# Refining a minibinder against carboxymuconolactone decarboxylase

The target is carboxymuconolactone decarboxylase, or possibly one domain of it. Its site is a helical surface that mixes hydrophobic, polar and charged side chains.

Target sequence: MEAVQKLDASNALDNKTKTLAYLAVLAATGLTSGFPFHVQHAKSLGASRDEVIGAVLVGLPAVGHKVIQALPAALEAYDSHE

Starting minibinder, 81 residues: NNKKKKLKVSKEVLLIVIKVFKKRAKRAGDSDLVNLFSDLLELIDKEDYDKAFEIIKEGYKKYSDDSIADLEEFYISQGIQ

Co-folded model of the target and the binder:
């Protein structure tokens, strides 16, 4: 049952992957006010700057204008605690 | 200086996104778009934002490409021109 396997796969995601996937959803929906928390959380789980950029831009083919607009906030969040 | 920090971030975002669009154009075999994005990368790197914006606007009229439209919208939203 492929639908059951897809639901089980979401339970198999490690915390880093789940956090990056959530950033992609927030970027695609324009809900970026939480990026200071969520980007730092991804970083604490070992996400690189390029991995955060990649997660934010994964929605580019679907909602290009929103994910591009989200990228400044993601970079500022990643860099502001260094 | 908040304006200087914002412009630095905006410049980096433009470079990141234009590189992605150039790779997509290259995979699609669209040499005209590849050349347009290559020219944009050079101008943004040199911080010639006025000329880069003119090329973005003219490129959208000529190619009617969604990636160029997304770049134009971002460019305006950042107040770079």
């Amino acid at each position: 049952m492929e639908a059951v396997q897809k639901l089980d796969a979401s339970n198999a995601l490690d915390n880093k992957t789940k956090t990056l996937a959530y950033l992609a959803v927030l970027a695609a929906t324009g809900l970026t006010s939480g990026f200071p928390f969520h980007v730092q959380h991804a970083k604490s789980l070992g996400a690189s700057r390029d991995e955060v950029i990649g997660a934010v831009l994964v929605g580019l083919p679907a909602v290009g204008h929103k994910v591009i607009q989200a990228l400044p906030a993601a970079l500022e969040a990643y860099d502001s605690h260094e | 200086n908040n304006k200087k920090k914002k412009l630095k971030v905006s410049k980096e975002v433009l470079l990141i996104v234009i590189k992605v669009f150039k790779k997509r154009a290259k995979r699609a075999g669209d040499s005209d778009l590849v050349n347009l994005f290559s020219d944009l990368l050079e101008l943004i790197d040199k911080e010639d934002y006025d000329k880069a914006f003119e090329i973005i606007k003219e490129g959208y009229k000529k190619y009617s490409d969604d990636s160029i439209a997304d770049l134009e919208e971002f460019y305006i939203s950042q107040g770079i021109q």

All structures and binding effects here are computed, not measured.

From the binder's helix 1, Val9, Val13, Ile16, Val17, Val20 and Phe21 cover a patch that includes target Ile53, Leu60, Ile68, Leu71 and Pro72, while binder Glu12 forms a salt bridge with target Arg49. From helix 4, Asp70, Phe74 and Ser77 meet the target between Gly64 and Pro72. Every swap is made in the binder, and each mutant is built on the running best and compared with it.

## Val13→Thr

In the Val13→Thr mutant, the predicted interaction is greatly weakened. Val13, in helix 1, rests against target Leu71 and Pro72, whereas the mutant cannot be placed reliably. Threonine trades a methyl for a hydroxyl, which may be costly to bury in this version of the binder. The starting design stays.

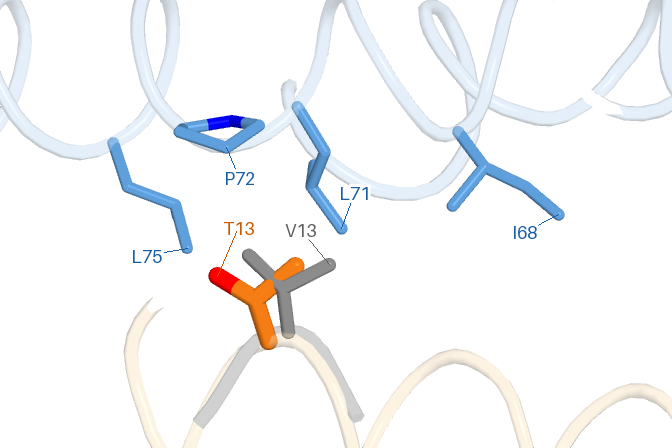
Val13→Thr near target Leu71 and Pro72, with the old side chain gray, the new one orange and target residues blue. In every panel, a dashed line is a polar contact in that particular model; a bond that most other predictions lack is treated as absent in the text.

## Ile80→Leu

Ile80→Leu seems to help predicted binding. Neither side chain makes a lasting contact with the target from this loop position, so contacts do not explain the gain. This mutant becomes the running best.

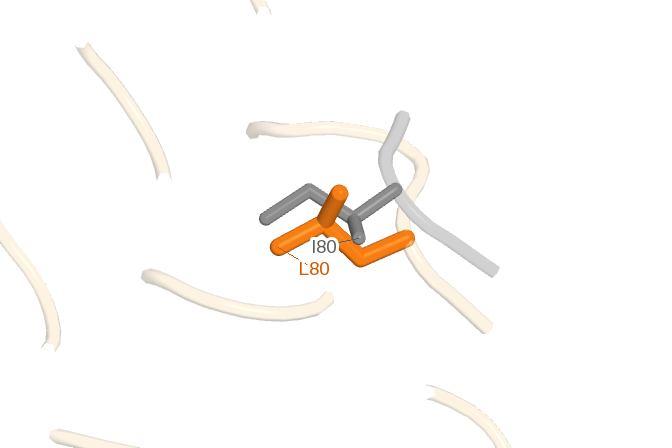
Ile80→Leu, with no target residue near enough to show.

## Phe74→Tyr

The Phe74→Tyr mutant is predicted to engage the target far less strongly than the running best. Phe74 lies against target Ile68, Gln69 and Pro72, and tyrosine loses the proline. Binder Phe21 also leaves target Ile68, and binder Ser77 loses its hydrogen bond to target Gln69. The added hydroxyl may fit poorly and shift both helices. Phe74 stays.

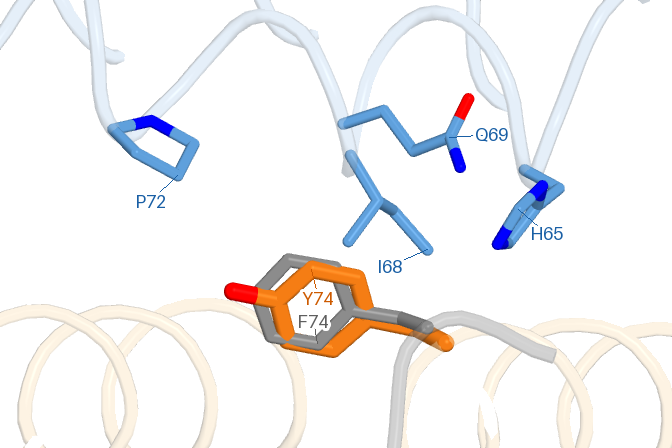
Phe74→Tyr beside target Ile68, Gln69 and Pro72.

## Glu12→Lys, Val20→Ala, Phe21→Asp and Asp70→Val

With these swaps, the modelled interaction is much weaker, and no dependable binding arrangement emerges. Lysine brings a like charge toward target Arg49, alanine and aspartate remove hydrophobic bulk beside target Leu60, and valine replaces the aspartate against target Gly64. Any could contribute, and none is kept.

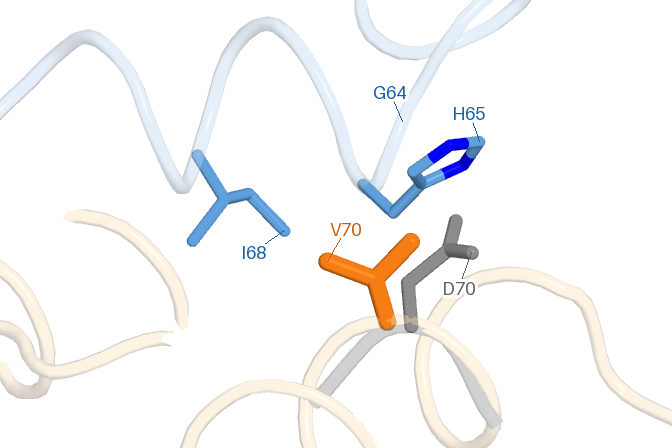
Asp70→Val near target Gly64 and His65, with the mutant overlaid on the earlier design's pose.

## Val13→Thr with Leu80 present

Val13→Thr again seems to hurt predicted binding severely. Valine's packing against target Leu71 and Pro72 gives way to an uncertain placement, so binder Leu80 does not rescue the swap. The running best stands.

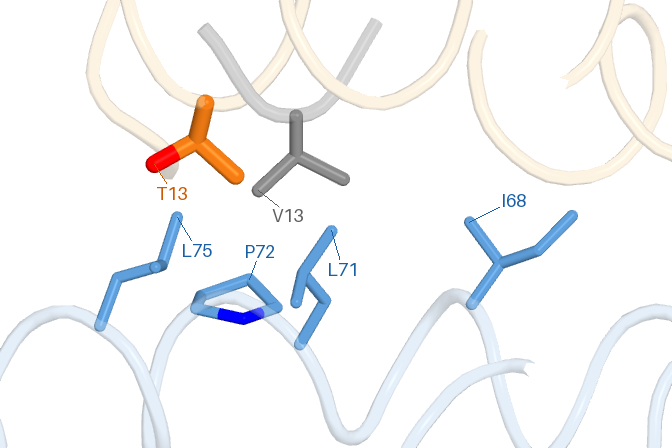
Val13→Thr beside target Ile68, Leu71, Pro72 and Leu75.

## Glu12→Phe, Phe21→Glu, Glu73→Arg and Phe74→Tyr

This mutant is expected to engage far less strongly than the running best and has no convincing fit. It removes the charge paired with target Arg49, puts an acid where phenylalanine covered target Leu60 and Ile68, and reverses a charge beside target His65. Phe74→Tyr is already damaging alone, so the others' shares are unknown. All are discarded.

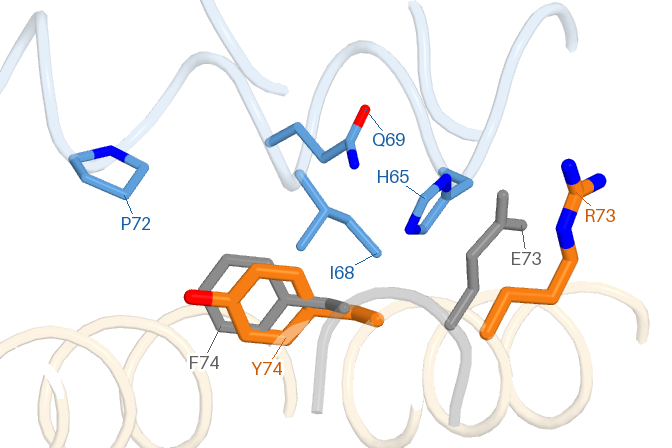
Phe74→Tyr and Glu73→Arg near target His65, Ile68, Gln69 and Pro72.

## Ile16→Gly, Asp70→Leu, Glu73→His and Phe74→Tyr

Here the computed interaction is sharply weakened, and the binder's position becomes uncertain. Glycine removes the side chain lying against target Ile53 and Leu71 and may loosen helix 1. The swaps at 70 and 73 alter the residues facing target Gly64 and His65. With Phe74→Tyr also present, blame cannot be divided, and the set is dropped.

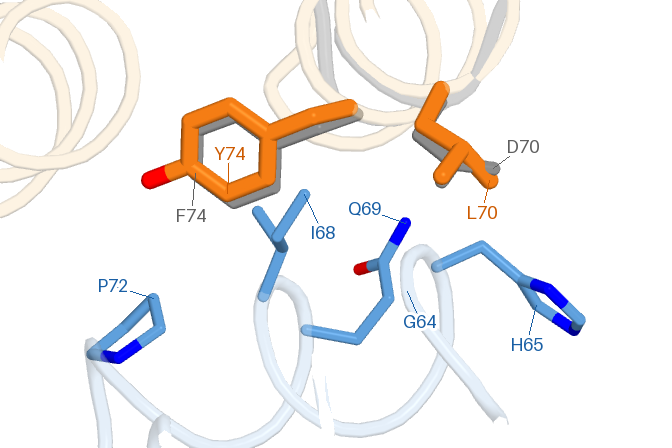
Phe74→Tyr and Asp70→Leu overlaid on the earlier pose, near target Gly64, Ile68 and Pro72.

## Glu73→Tyr

Glu73→Tyr appears to hurt predicted binding. Both side chains reach from helix 4 to target His65, so no lost contact explains the decline. A bulky aromatic ring may suit this polar spot poorly. Glu73 stays.

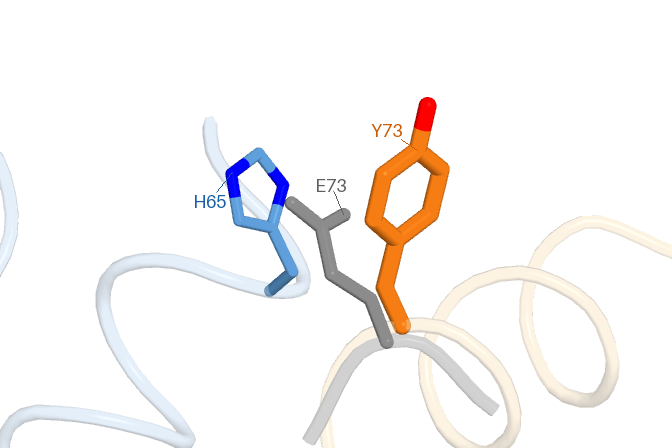
Glu73→Tyr beside target His65.

## Ser10→Ala

The Ser10→Ala mutant is predicted to engage more strongly than the running best and replaces it. Neither residue touches the target consistently, but binder Lys6 gains a salt bridge to target Glu76. Alanine favors helices more than serine does, so it may help by steadying helix 1.

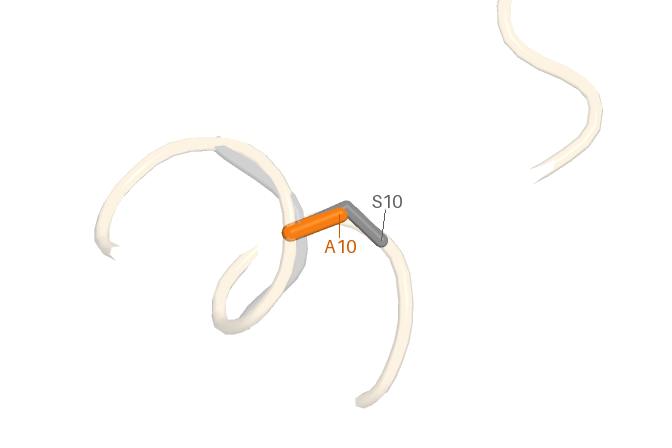
Ser10→Ala, with no target residue within drawing range.

## Lys6→Leu, Val9→Ser, Glu12→Gln and Phe74→Arg

In this mutant, the predicted interaction is greatly weakened, with no trustworthy placement. The swaps at 6 and 12 remove the charges paired with target Glu76 and Arg49, while those at 9 and 74 make both hydrophobic side chains polar beside target Pro72. These losses may compound, and none is carried forward.

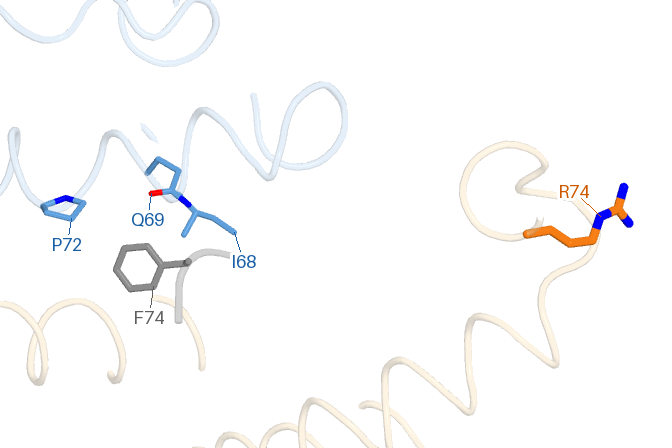
Phe74→Arg overlaid on the earlier pose, near target Ile68, Gln69 and Pro72.

## Val13→Thr, Asp32→Ser, Ser77→Ala and Gln78→Glu

This combination seems neutral for predicted binding. Thr13 now keeps valine's contacts with target Leu71 and Pro72, and binder Val17 gains target Leu57. Ala77 gives up a hydrogen bond to target Gln69, Glu78 loses a glancing contact there, and binder Lys6 loses its salt bridge. Position 32, in helix 2, stays off the interface. Threonine's effect apparently depends on the surrounding sequence, though what accommodates it is unresolved. The running best stands.

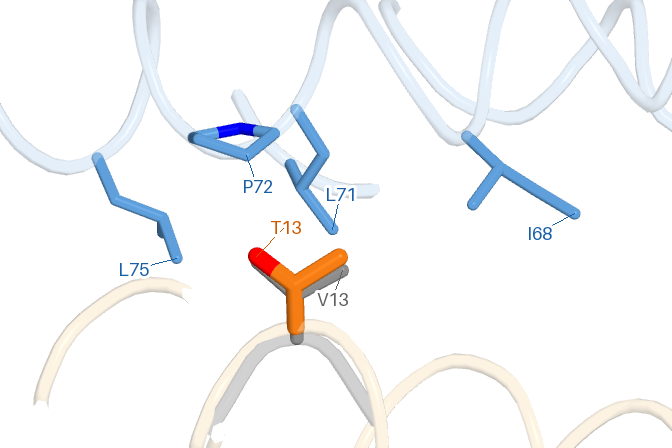
Val13→Thr near target Leu71, Pro72 and Leu75.

## Glu73→Ser

The Glu73→Ser mutant is modelled to engage about as strongly as the running best. Glutamate now only grazes target His65 and Gln69, and serine grazes just the latter, suggesting that the charge contributes little. The swap is not adopted.

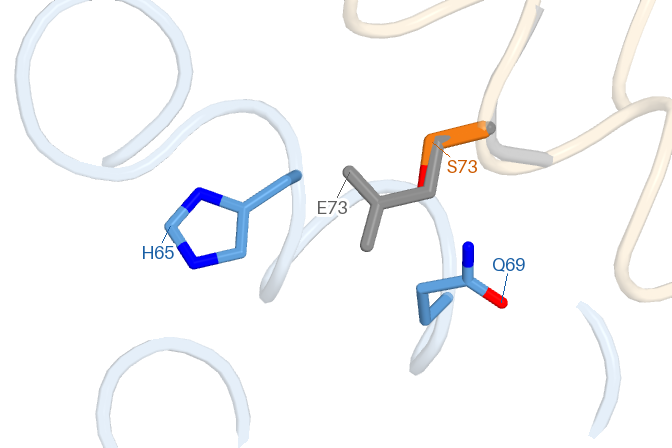
Glu73→Ser beside target His65 and Gln69.

## Arg24→Ala

With Arg24→Ala, the computed interaction is roughly preserved. Arginine brushes target Leu60 from helix 1, while alanine makes no regular contact. Binder Lys6 also loses its bridge to target Glu76, so neither contact appears essential. Arg24 stays.

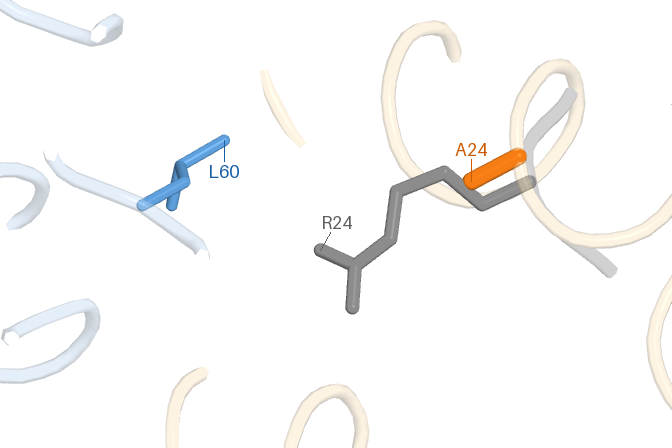
Arg24→Ala near target Leu60.

## Asp70→Thr

Asp70→Thr seems to hurt predicted binding badly. Aspartate sits against target Gly64 and His65, whereas threonine meets target Ile68. Binder Phe21 loses that same isoleucine, and binder Lys6 loses its salt bridge. The branched side chain may disturb neighboring packing. Asp70 stays.

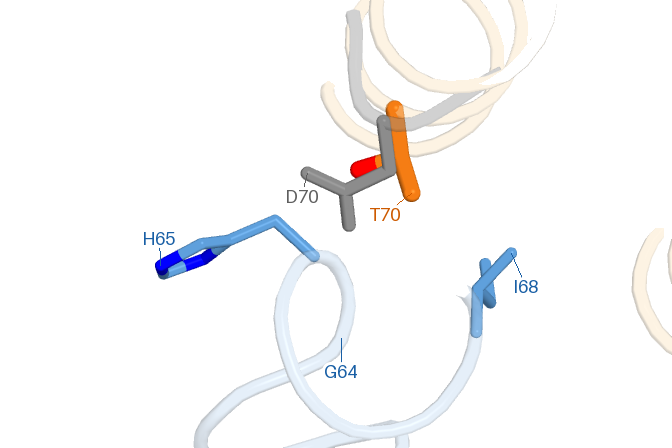
Asp70→Thr beside target Gly64, His65 and Ile68.

## Glu12→Arg

The Glu12→Arg mutant is expected to engage far less strongly than the running best. Glutamate pairs with target Arg49 and leans on target Leu75, despite the nearby target Asp79. Arginine pairs with that aspartate instead, but loses the leucine and brings positive charge near target Arg49. The binder's Lys6 bridge also goes. The new pairing apparently cannot repay these costs, and Glu12 stays.

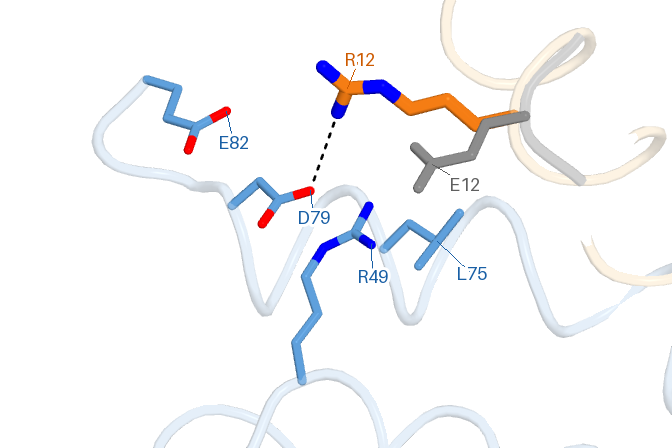
Glu12→Arg among target Arg49, Leu75 and Asp79.

## Glu12→Ala

In the Glu12→Ala mutant, the predicted interaction is weakened. Alanine loses the bridge to target Arg49 and scarcely reaches target Leu75. The penalty is smaller than with arginine, suggesting that losing glutamate's contacts is one cost and repulsion another. The swap is discarded.

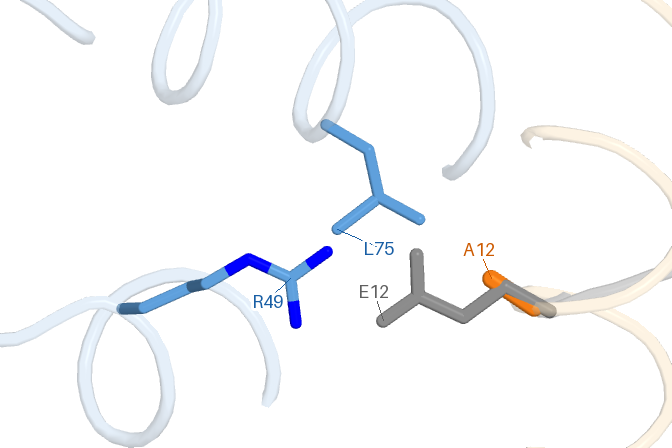
Glu12→Ala near target Arg49 and Leu75.

## Val20→Gly

Val20→Gly appears to hurt modelled binding. Glycine loses valine's packing against target Leu60 and may make helix 1 more flexible. Binder Asp70 gains a hydrogen bond to the backbone of target His65, and binder Glu73 settles against that histidine, but binder Ser77 loses its bond to target Gln69. The gains seem insufficient, and Val20 stays.

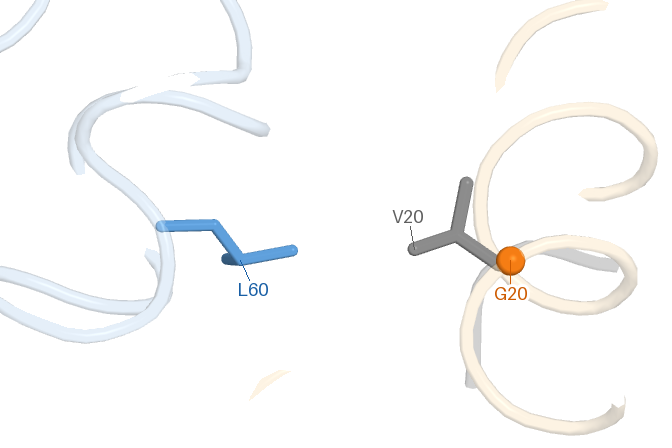
Val20→Gly beside target Leu60.

## Glu73→Leu

The Glu73→Leu mutant is predicted to engage about as strongly as the running best. Both side chains only skim target His65 and Gln69, so leucine probably buries too little surface to matter. The running best is unchanged.

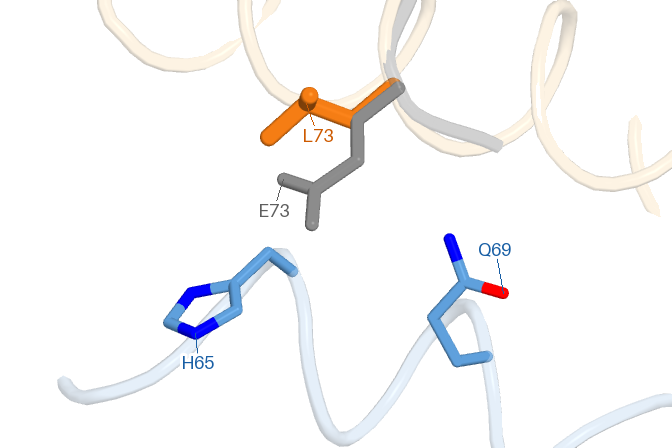
Glu73→Leu near target His65 and Gln69.

## Val13→Thr, Val20→Ile, Ser64→Gly and Glu73→Ser

With these swaps, the predicted interaction is strengthened. Thr13 retains target Leu71 and Pro72, the larger Ile20 retains target Leu60, and binder Val17 gains target Leu57. Ser73 turns a faint contact into a hydrogen bond with target Gln69, as binder Ser77 loses its own. Loop position 64 stays off the interface. Fuller hydrophobic packing may help, but no single swap can be credited, and Glu73→Ser alone is neutral. All four are kept.

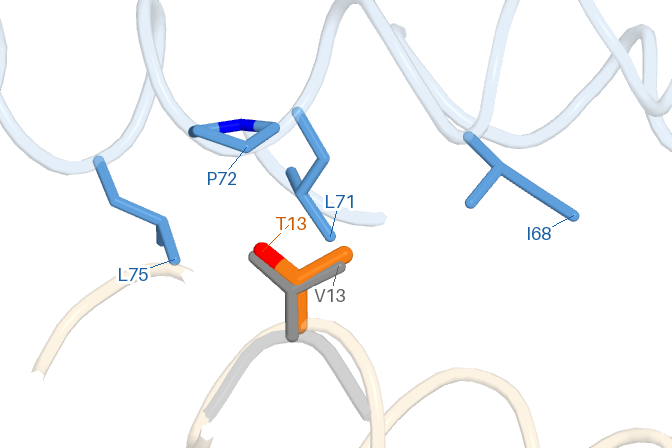
Val13→Thr alongside target Ile68, Leu71 and Pro72.

## The overall best and what the target wants

This last mutant is the overall best, with predicted binding far better than at the start and a confidently modelled interface. It carries Ser10→Ala, Val13→Thr, Val20→Ile, Ser64→Gly, Glu73→Ser and Ile80→Leu.

Final sequence: NNKKKKLKVAKETLLIVIKIFKKRAKRAGDSDLVNLFSDLLELIDKEDYDKAFEIIKEGYKKYGDDSIADLESFYISQGLQ

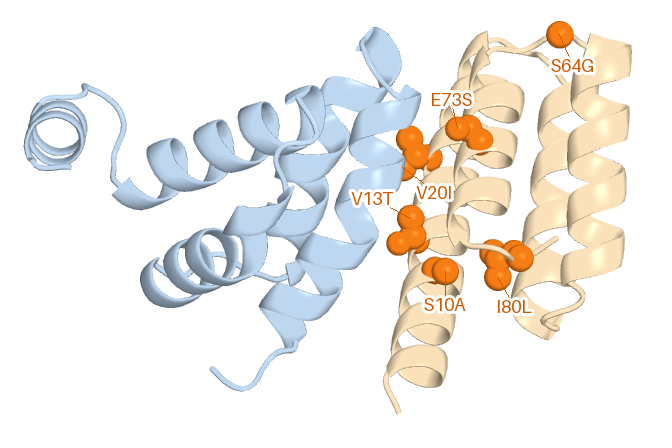
The final complex, with the target pale blue, the binder pale orange and side chains that differ from the start as orange spheres.

The predictions favor a largely hydrophobic face on helix 1. Binder Val9, Ile16, Val17 and Phe21, with valine or isoleucine at 20, cover target Ile53, Leu57, Leu60, Ile68, Leu71 and Pro72. Binder position 12 favors glutamate, opposite target Arg49. Position 13 accepts valine, but threonine only in some sequence backgrounds.

On helix 4, the predictions favor Asp70 against target Gly64 and His65, and binder Phe74 over target Ile68, Gln69 and Pro72. Binder position 73 accepts glutamate, leucine or serine, and a serine at 73 or 77 can hydrogen-bond to target Gln69. Binder Ala10 and Leu80 are favored without steady target contact.

In the binder, the predictions argue against arginine or alanine at 12, glycine at 20, threonine at 70 and tyrosine at 73 or 74. Acids at 21 also look unpromising, although they appear only alongside other swaps.